# Fitting an antibody to an HTH bat-type domain

The surface this antibody covers is made of helices and adjoining loops, with a largely hydrophobic patch beside an acidic loop. It belongs to an HTH bat-type domain-containing protein from Nitrososphaerota.

Target sequence: MVTEKDESTLLLTFLHNMGYVDEERAVEVGELSAALDLDTERVEEILRRLESDGYVARTRQRGGMVSFYLTGKGVIRVCSIYT

Starting antibody Fv: VH: EVQLVESGGGLVQPGGSLRLSCAASGFFNYFDQIHWVRQAPGKGLEWVAYIRPSSGRTSYADSVKGRFTISADTSKNTAYLQMNSLRAEDTAVYYCARLDIYLAVLGLPGFDYWGQGTLVTVSS VL: DIQMTQSPSSLSASVGDRVTITCRASQSFDFLLAWYQQKPGKAPKLLIYSVSTLQSGVPSRFSGSRSGTDFTLTISSLQPEDFATYYCQQGYFPTFWTFGQGTKVEIK

A model of the two together, with the target as the first chain:
Amino acid sequence: MVTEKDESTLLLTFLHNMGYVDEERAVEVGELSAALDLDTERVEEILRRLESDGYVARTRQRGGMVSFYLTGKGVIRVCSIYT
Amino acid sequence: EVQLVESGGGLVQPGGSLRLSCAASGFFNYFDQIHWVRQAPGKGLEWVAYIRPSSGRTSYADSVKGRFTISADTSKNTAYLQMNSLRAEDTAVYYCARLDIYLAVLGLPGFDYWGQGTLVTVSS
Amino acid sequence: DIQMTQSPSSLSASVGDRVTITCRASQSFDFLLAWYQQKPGKAPKLLIYSVSTLQSGVPSRFSGSRSGTDFTLTISSLQPEDFATYYCQQGYFPTFWTFGQGTKVEIK
């Protein structure tokens, strides 16, 4: 069965497959919550862990909204899971 | 292979209530969503609502908000659609269908299991 | 709200014909477009998911493609069992699950 570890993998995979891979192609927490059908608080928790591990980074969009994207280390991580 | 069986349809007067069931042949997985989609006689398909049984998260089409409530009982592998304040335009065959979000994000077939439908007729 | 406008609403064709059905989305949206086949009295059957990937057991005469906001289902050589109504569906959570109005394919 899928677990909380799999939620992190799913979030990373989503960022990779949708092309959220740089500051110009970043996504807000609300959209991640919608796309993955996860509570905003849970998404934020996952993002904090992934950011701490260097797999995602944040950027600030117009209007001050924080968005996230997959780092180069994150891309490598996703690829290593699926090889 | 997953099977979905709808039940609970029937004839009901306007303003009445009816509860539909969607029984699954296997356990709901963590990323499973159950959707209700309806089809009025001679018309196309209209999405109604979804639930994610593992979390209880839901969403509804504007046409049914406030009147319909979707729920799930994971111990019975069953989702329910409680329909209140029924109107003639709610007359339709109601299908349930399953989507696996995890497979969909992987680019795999996430939405490929449908029940055979249950008819709801709202008429005086 | 994303609206799906499906065309044509119906068509008549002969066995062997190439058939093309189009769905146009009201906004650009990149994900989870599917095509369904429905025969009278039956539940819809998934043909194509993720724009262009055939569901297991679906004949290779079916194909899907995209150009911008236009999505196309093609049947390269129509067979007797292909006379049915076809629906496109676009769903992205928790946005709207919307279906096109349907295209009925009838024998000429």

None of these binders has been made or assayed; all structures and outcomes are computed. H: and L: mark the binder's heavy and light chains, and target residues have no prefix. Numbering runs sequentially along each chain.

In the starting model, H:Q33, H:Y50, H:R52 and H:R57 form hydrogen bonds around D37 in the acidic loop. H:F31, H:Y102 and H:V105 gather around L10 in the hydrophobic patch. Each trial alters the best design so far, called the reference.

## Trial 1: H:R57Q/H:V105A/L:Y92F/L:F93Y

H:R57, in CDR-H2, forms salt bridges with D37 and D39, while H:V105, in CDR-H3, rests on L10, T13 and F14. In CDR-L3, L:Y92 grazes E31 and L:F93 covers A35. How does this variant compare with the reference in affinity?

Prediction: It falls far short.

No reliable bound structure emerges. Losing a positive charge and shrinking a hydrophobic side chain could both hurt, but their effects cannot be separated.

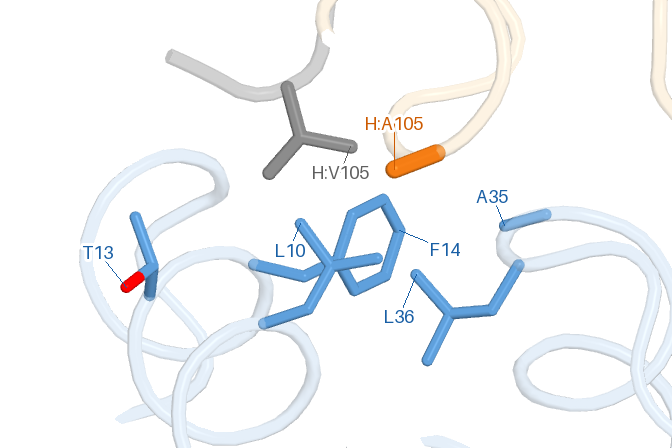
H:V105A overlaid on the earlier pose near L10, T13 and F14, with the old side chain gray, the new one orange and target residues blue. Throughout, dashed lines are the polar contacts of just the one model drawn; the text follows the consensus of the predictions, so the two can differ.

## Trial 2: H:R57N/H:Y102E/H:L106I

H:R57 grips the acidic loop, and in CDR-H3, H:Y102 touches L10 and H:L106 touches Y82. Which word suits this variant's binding: stronger or weaker?

Prediction: Weaker.

H:N57 still hydrogen-bonds to D37, but the salt bridges are gone. H:E102 and H:I106 keep their predecessors' partners. Removing a positive charge while adding a negative one probably suits this acidic surface poorly.

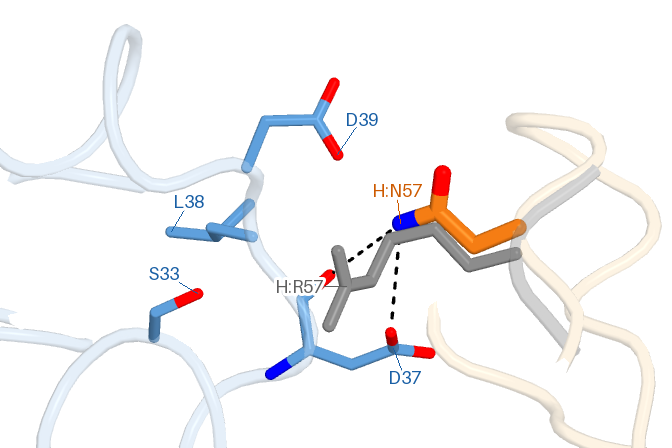
H:R57N beside D37, L38 and D39.

## Trial 3: H:R57T/L:F93L

A short threonine replaces the arginine bridging D37 and D39, and leucine replaces the ring against A35. Is binding diminished?

Prediction: Yes, greatly.

The antibody can no longer be placed with confidence. Threonine lacks arginine's reach and charge, which is a plausible cause, although the leucine may contribute.

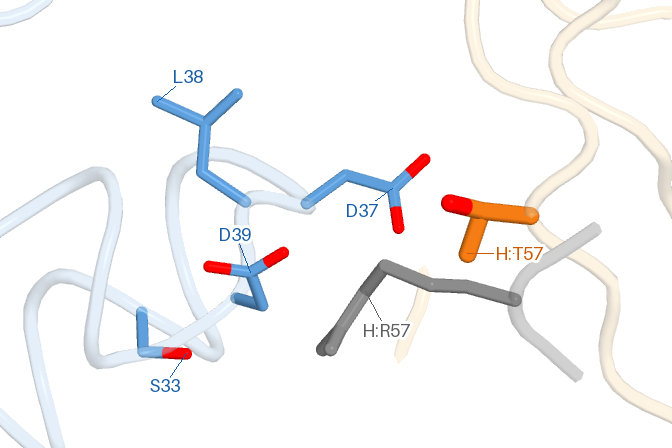
H:R57T with S33, D37, L38 and D39.

## Trial 4: H:F31W/L:F93Y

H:F31, in CDR-H1, lies against V2 and L10, and L:F93 against A35. Both stay aromatic. Is binding lower or higher afterward?

Prediction: Higher. This variant becomes the reference.

H:W31 now contacts E7 and L10, and L:Y93 contacts A34. Tryptophan's broader ring may cover the helix better, and tyrosine's hydroxyl may suit a partly exposed site. Neither can be credited alone.

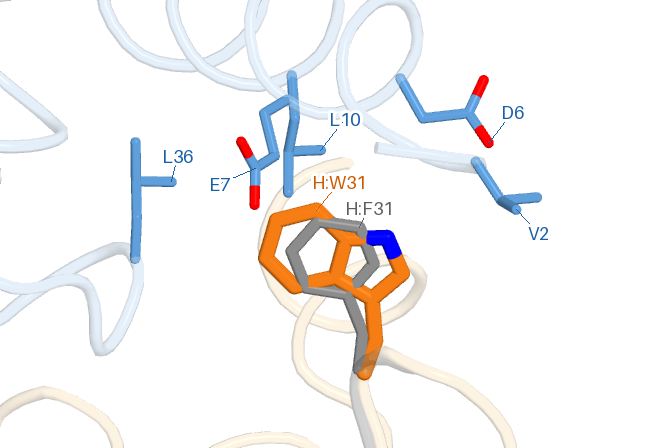
H:F31W near V2, E7 and L10.

## Trial 5: H:R52M/H:R57A/H:V105L/L:P94R

Both CDR-H2 arginines hydrogen-bond to the backbone of D37. H:V105 sits on the hydrophobic patch, and L:P94, in CDR-L3, meets A35. How does the variant's affinity measure up to the reference?

Prediction: It falls well below it.

The pose is too uncertain to interpret. Neither methionine nor alanine can replace arginine's side-chain hydrogen bonds, and the larger residues at the other positions might crowd the interface.

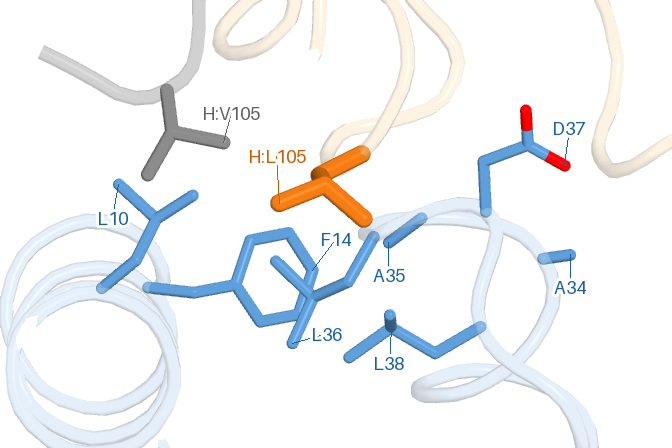
H:V105L superimposed on the earlier pose, near L10, F14 and L36.

## Trial 6: H:Y50R/H:R52Q/L:F31M/L:Y93M

H:Y50 and H:R52 hydrogen-bond to D37 from CDR-H2. L:Y93 touches A34, while L:F31, in CDR-L1, has no consistent partner. Is binding stronger or weaker?

Prediction: Much weaker.

There is no dependable pose. CDR-H2 keeps its net charge, so the placement of hydrogen-bond donors may matter too, though the light chain also loses aromatic rings.

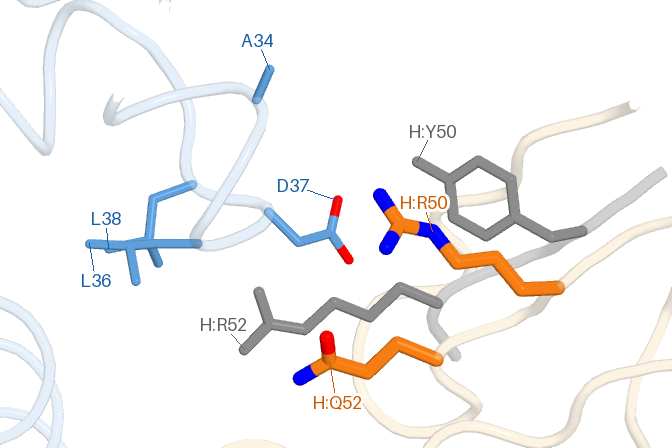
H:R52Q/H:Y50R around L36, D37 and L38.

## Trial 7: H:W31F/H:Y102L

In the reference, H:W31 covers E7 and L10, and H:Y102 leans on L10 while hydrogen-bonding to Y82. Does making both smaller diminish binding?

Prediction: Yes, sharply.

H:F31 contacts D6 and L10, but H:L102 only brushes L10. Thinner coverage of that leucine is a likely cause, despite a new contact with it from H:I101.

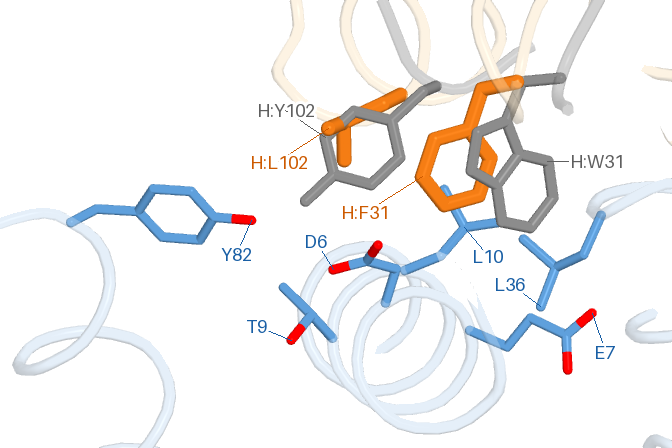
H:W31F/H:Y102L with D6, E7, L10 and Y82.

## Trial 8: H:W31H/H:Y102F/L:P94Y

The same two residues on L10 change, this time to other rings, along with the proline against A35. Does binding end up lower or higher?

Prediction: Far lower.

H:H31 touches V2 instead of E7 and L10. H:F102 keeps L10 without bonding to Y82, and L:Y94 keeps A35. At D37, H:R52 gains a salt bridge and H:I101 loses contact. Giving up tryptophan's packing may explain part of the drop.

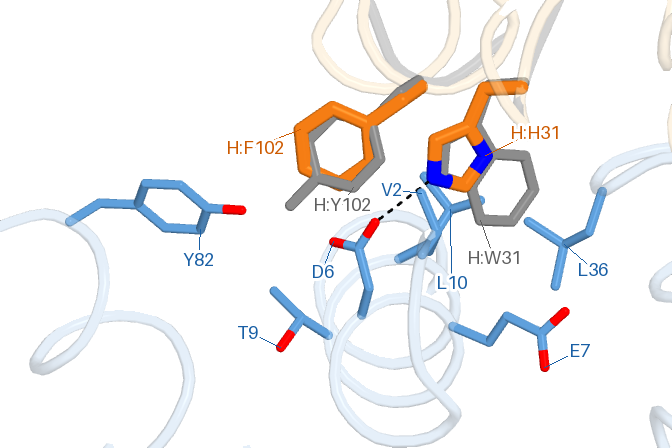
H:W31H/H:Y102F among V2, E7, L10 and Y82.

## Trial 9: H:R57Y/H:Y102M

H:R57 pairs with D37 and D39, and H:Y102 engages L10 and Y82. Where does this variant's affinity stand against the reference?

Prediction: Far behind.

Its binding geometry is unresolved. Tyrosine cannot form salt bridges and methionine offers no flat ring, so both parts of the interface may suffer.

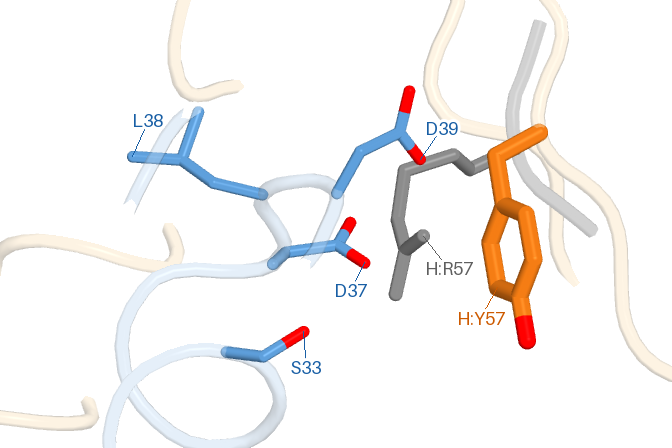
H:R57Y placed on the earlier pose beside D37, L38 and D39.

## Trial 10: H:Y30L/H:Y102R

H:Y30, in CDR-H1, hydrogen-bonds to E7, and H:Y102 rests on L10. With both tyrosines replaced, would you call binding stronger or weaker?

Prediction: Weaker, by a wide margin.

The model settles on no trustworthy arrangement. Leucine's side chain cannot bond to E7, and arginine is probably a poor partner for the nonpolar L10.

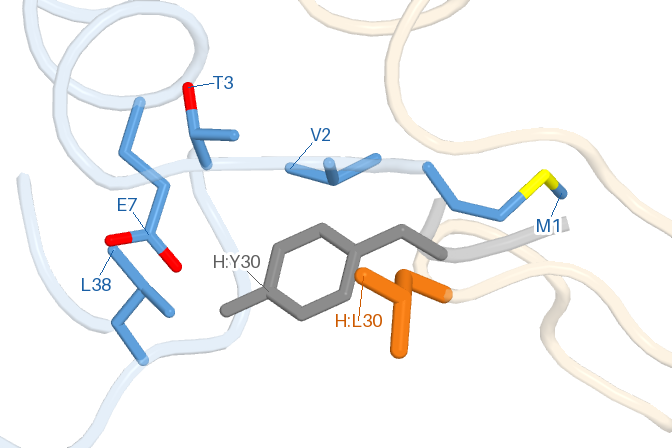
H:Y30L near V2, T3 and E7.

## Trial 11: H:N29S/H:Y102L

H:N29, in CDR-H1, makes no lasting target contact, whereas H:Y102 meets L10 and Y82. Is binding diminished here?

Prediction: Yes, severely.

H:S29 also stays off the target, and H:L102 again scarcely reaches L10. Since H:W31 is retained this time, suspicion falls mainly on H:Y102L, though it is not tested alone.

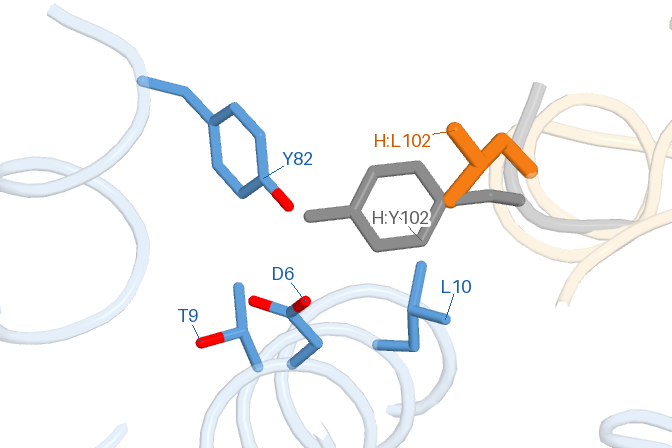
H:Y102L with D6, T9, L10 and Y82.

## Trial 12: H:I101S/H:Y102N/L:P94S

H:I101, in CDR-H3, lies against L36 and D37, H:Y102 against L10, and L:P94 against A35. All become small polar residues. Is binding lower or higher?

Prediction: Much lower.

No contacts can be assigned reliably. The substitutions probably remove too much of the nonpolar surface that shields the target's hydrophobic residues from water.

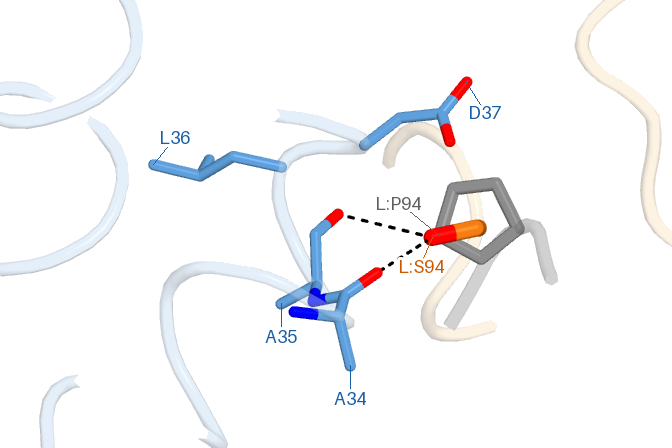
L:P94S next to A34, A35 and L36.

## Trial 13: H:D100N/H:G107K/L:F96P

H:D100 and H:G107 sit in CDR-H3 and L:F96 in CDR-L3, none in steady contact with the target. How does the variant's affinity compare?

Prediction: It outperforms the reference and takes its place.

H:K107 lies along N17 and hydrogen-bonds to its backbone, while H:N100 and H:P96 remain without partners. The new contact may help, as may a more positive charge facing an acidic target.

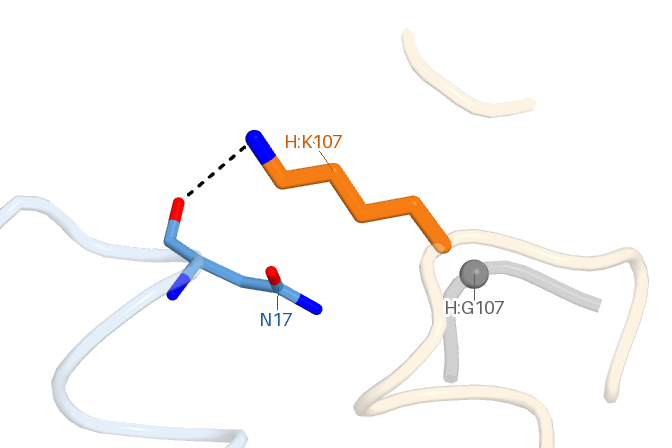
H:G107K beside N17.

## Trial 14: H:I101V/H:L103Y/H:L106R/L:F31I

H:I101 touches L36 and D37, H:L106 touches Y82, and L:F31 now reaches M18. H:L103, in CDR-H3, has no regular contact. Is binding stronger or weaker after these substitutions?

Prediction: Weaker.

H:V101 keeps only L36, and L:I31 loses M18. H:R106 gains a hydrogen bond to Y82 as H:Y102 loses its own, and H:W31 picks up L38. The lost packing may outweigh these gains.

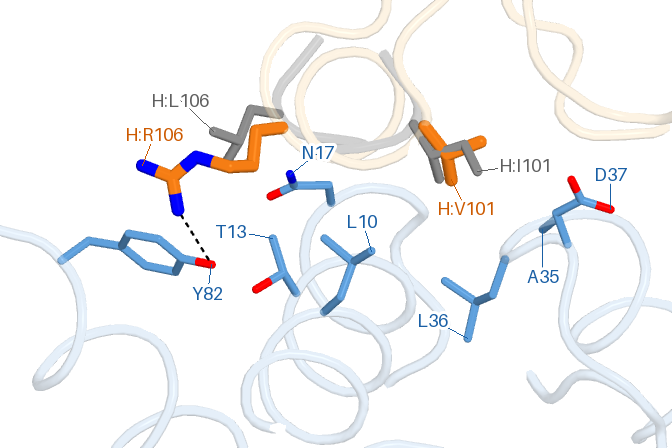
H:I101V/H:L106R with L36, D37 and Y82.

## Trial 15: H:N29S/H:L108E/H:D112L/L:V51A

H:N29 lies in CDR-H1, H:L108 and H:D112 in CDR-H3, and L:V51 in CDR-L2. None consistently touches the target. Is binding diminished?

Prediction: No, it is enhanced. All four substitutions join the reference.

The new residues form no steady contacts either, so contacts do not explain the gain. H:Y102 even loses its hydrogen bond to Y82, suggesting that this bond is dispensable. The presence of H:N29S also strengthens the case against H:Y102L in trial 11.

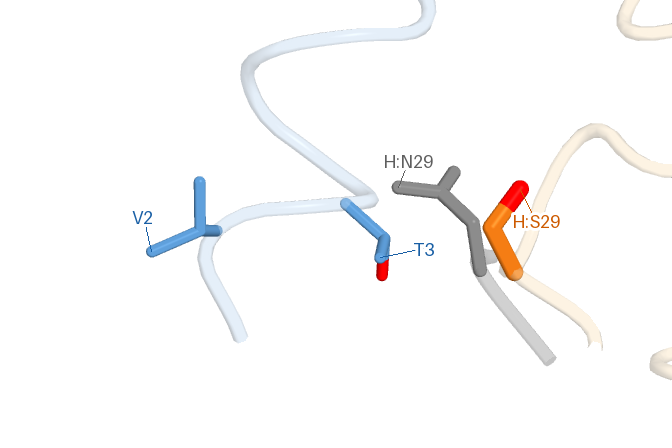
H:N29S with V2 and T3.

## Trial 16: H:W31Y/H:R57K/H:K107H

H:W31 covers E7, L10 and L38, H:R57 bridges D37 and D39, and H:K107 bonds to the backbone of N17. Is binding lower or higher with related side chains in their places?

Prediction: Far lower.

The complex has no convincing pose. Lysine keeps the charge of H:R57 but lacks its branched array of hydrogen-bond donors. That may matter, as may the smaller ring of H:Y31 or the shorter reach of H:H107.

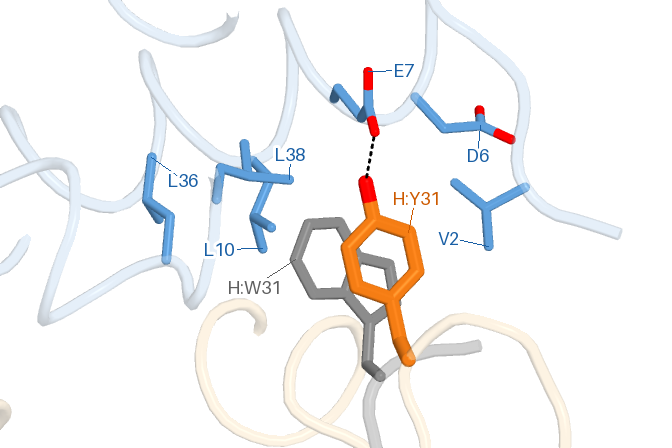
H:W31Y near E7, L10 and L38.

## Trial 17: H:F111P/L:Q55E

Neither H:F111 in CDR-H3 nor L:Q55 in CDR-L2 has a stable target contact. How does this variant's affinity compare with that of the reference?

Prediction: It surpasses the reference, and both substitutions are kept.

Neither new residue engages the target, but L:L32 now rests against M18. The benefit may be indirect, perhaps through proline's influence on loop shape.

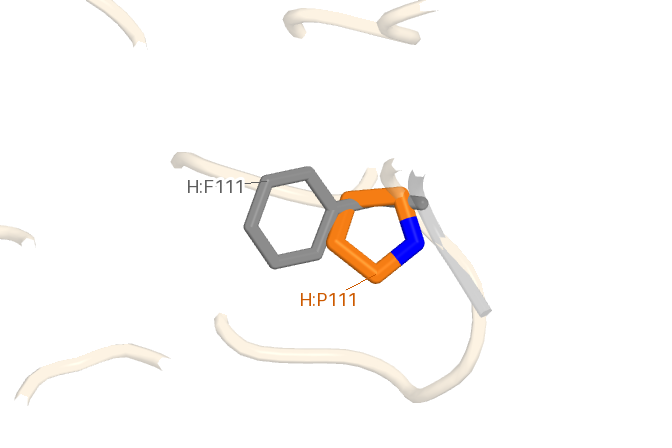
H:F111P, with no target residue near enough to be drawn.

## What this target wants from a binder

The best design comes from trial 17 and is predicted to bind far better than the start. It carries H:N29S/H:F31W/H:D100N/H:G107K/H:L108E/H:F111P/H:D112L and L:V51A/L:Q55E/L:F93Y/L:F96P.

Final sequence: VH: EVQLVESGGGLVQPGGSLRLSCAASGFFSYWDQIHWVRQAPGKGLEWVAYIRPSSGRTSYADSVKGRFTISADTSKNTAYLQMNSLRAEDTAVYYCARLNIYLAVLKEPGPLYWGQGTLVTVSS VL: DIQMTQSPSSLSASVGDRVTITCRASQSFDFLLAWYQQKPGKAPKLLIYSASTLESGVPSRFSGSRSGTDFTLTISSLQPEDFATYYCQQGYYPTPWTFGQGTKVEIK

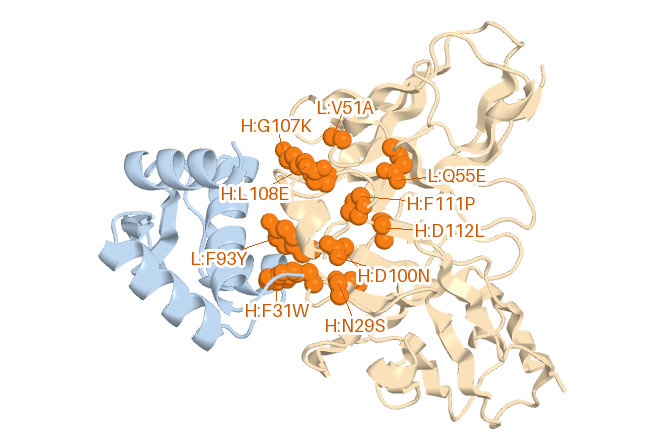
The final complex, with the target pale blue, the binder pale orange and side chains that differ from the start as orange spheres.

At the acidic loop, the predictions favor hydrogen-bond donors and positive charge: H:Q33, H:Y50 and H:R52 around D37, with H:R57 bridging D37 and D39. On the hydrophobic patch, they favor the large aromatics H:W31 and H:Y102 against L10, supported by aliphatic H:I101 on L36, H:V105 on L10, T13 and F14, and H:L106 on T13 and Y82.

Around these, the favored design uses side chains that reach polar partners. H:Y30 hydrogen-bonds to E7, L:Y93 to E31, and H:K107 and L:Y92 to the backbones of N17 and A35, respectively. Loop positions without target contacts are also worth varying, since most predicted improvements begin there.

The predictions discourage replacing H:R57 or H:Y102, or shrinking H:W31. Every variant that does so fares worse, even with similar side chains. Because those substitutions always come with others, this advice rests on recurring patterns rather than isolated effects.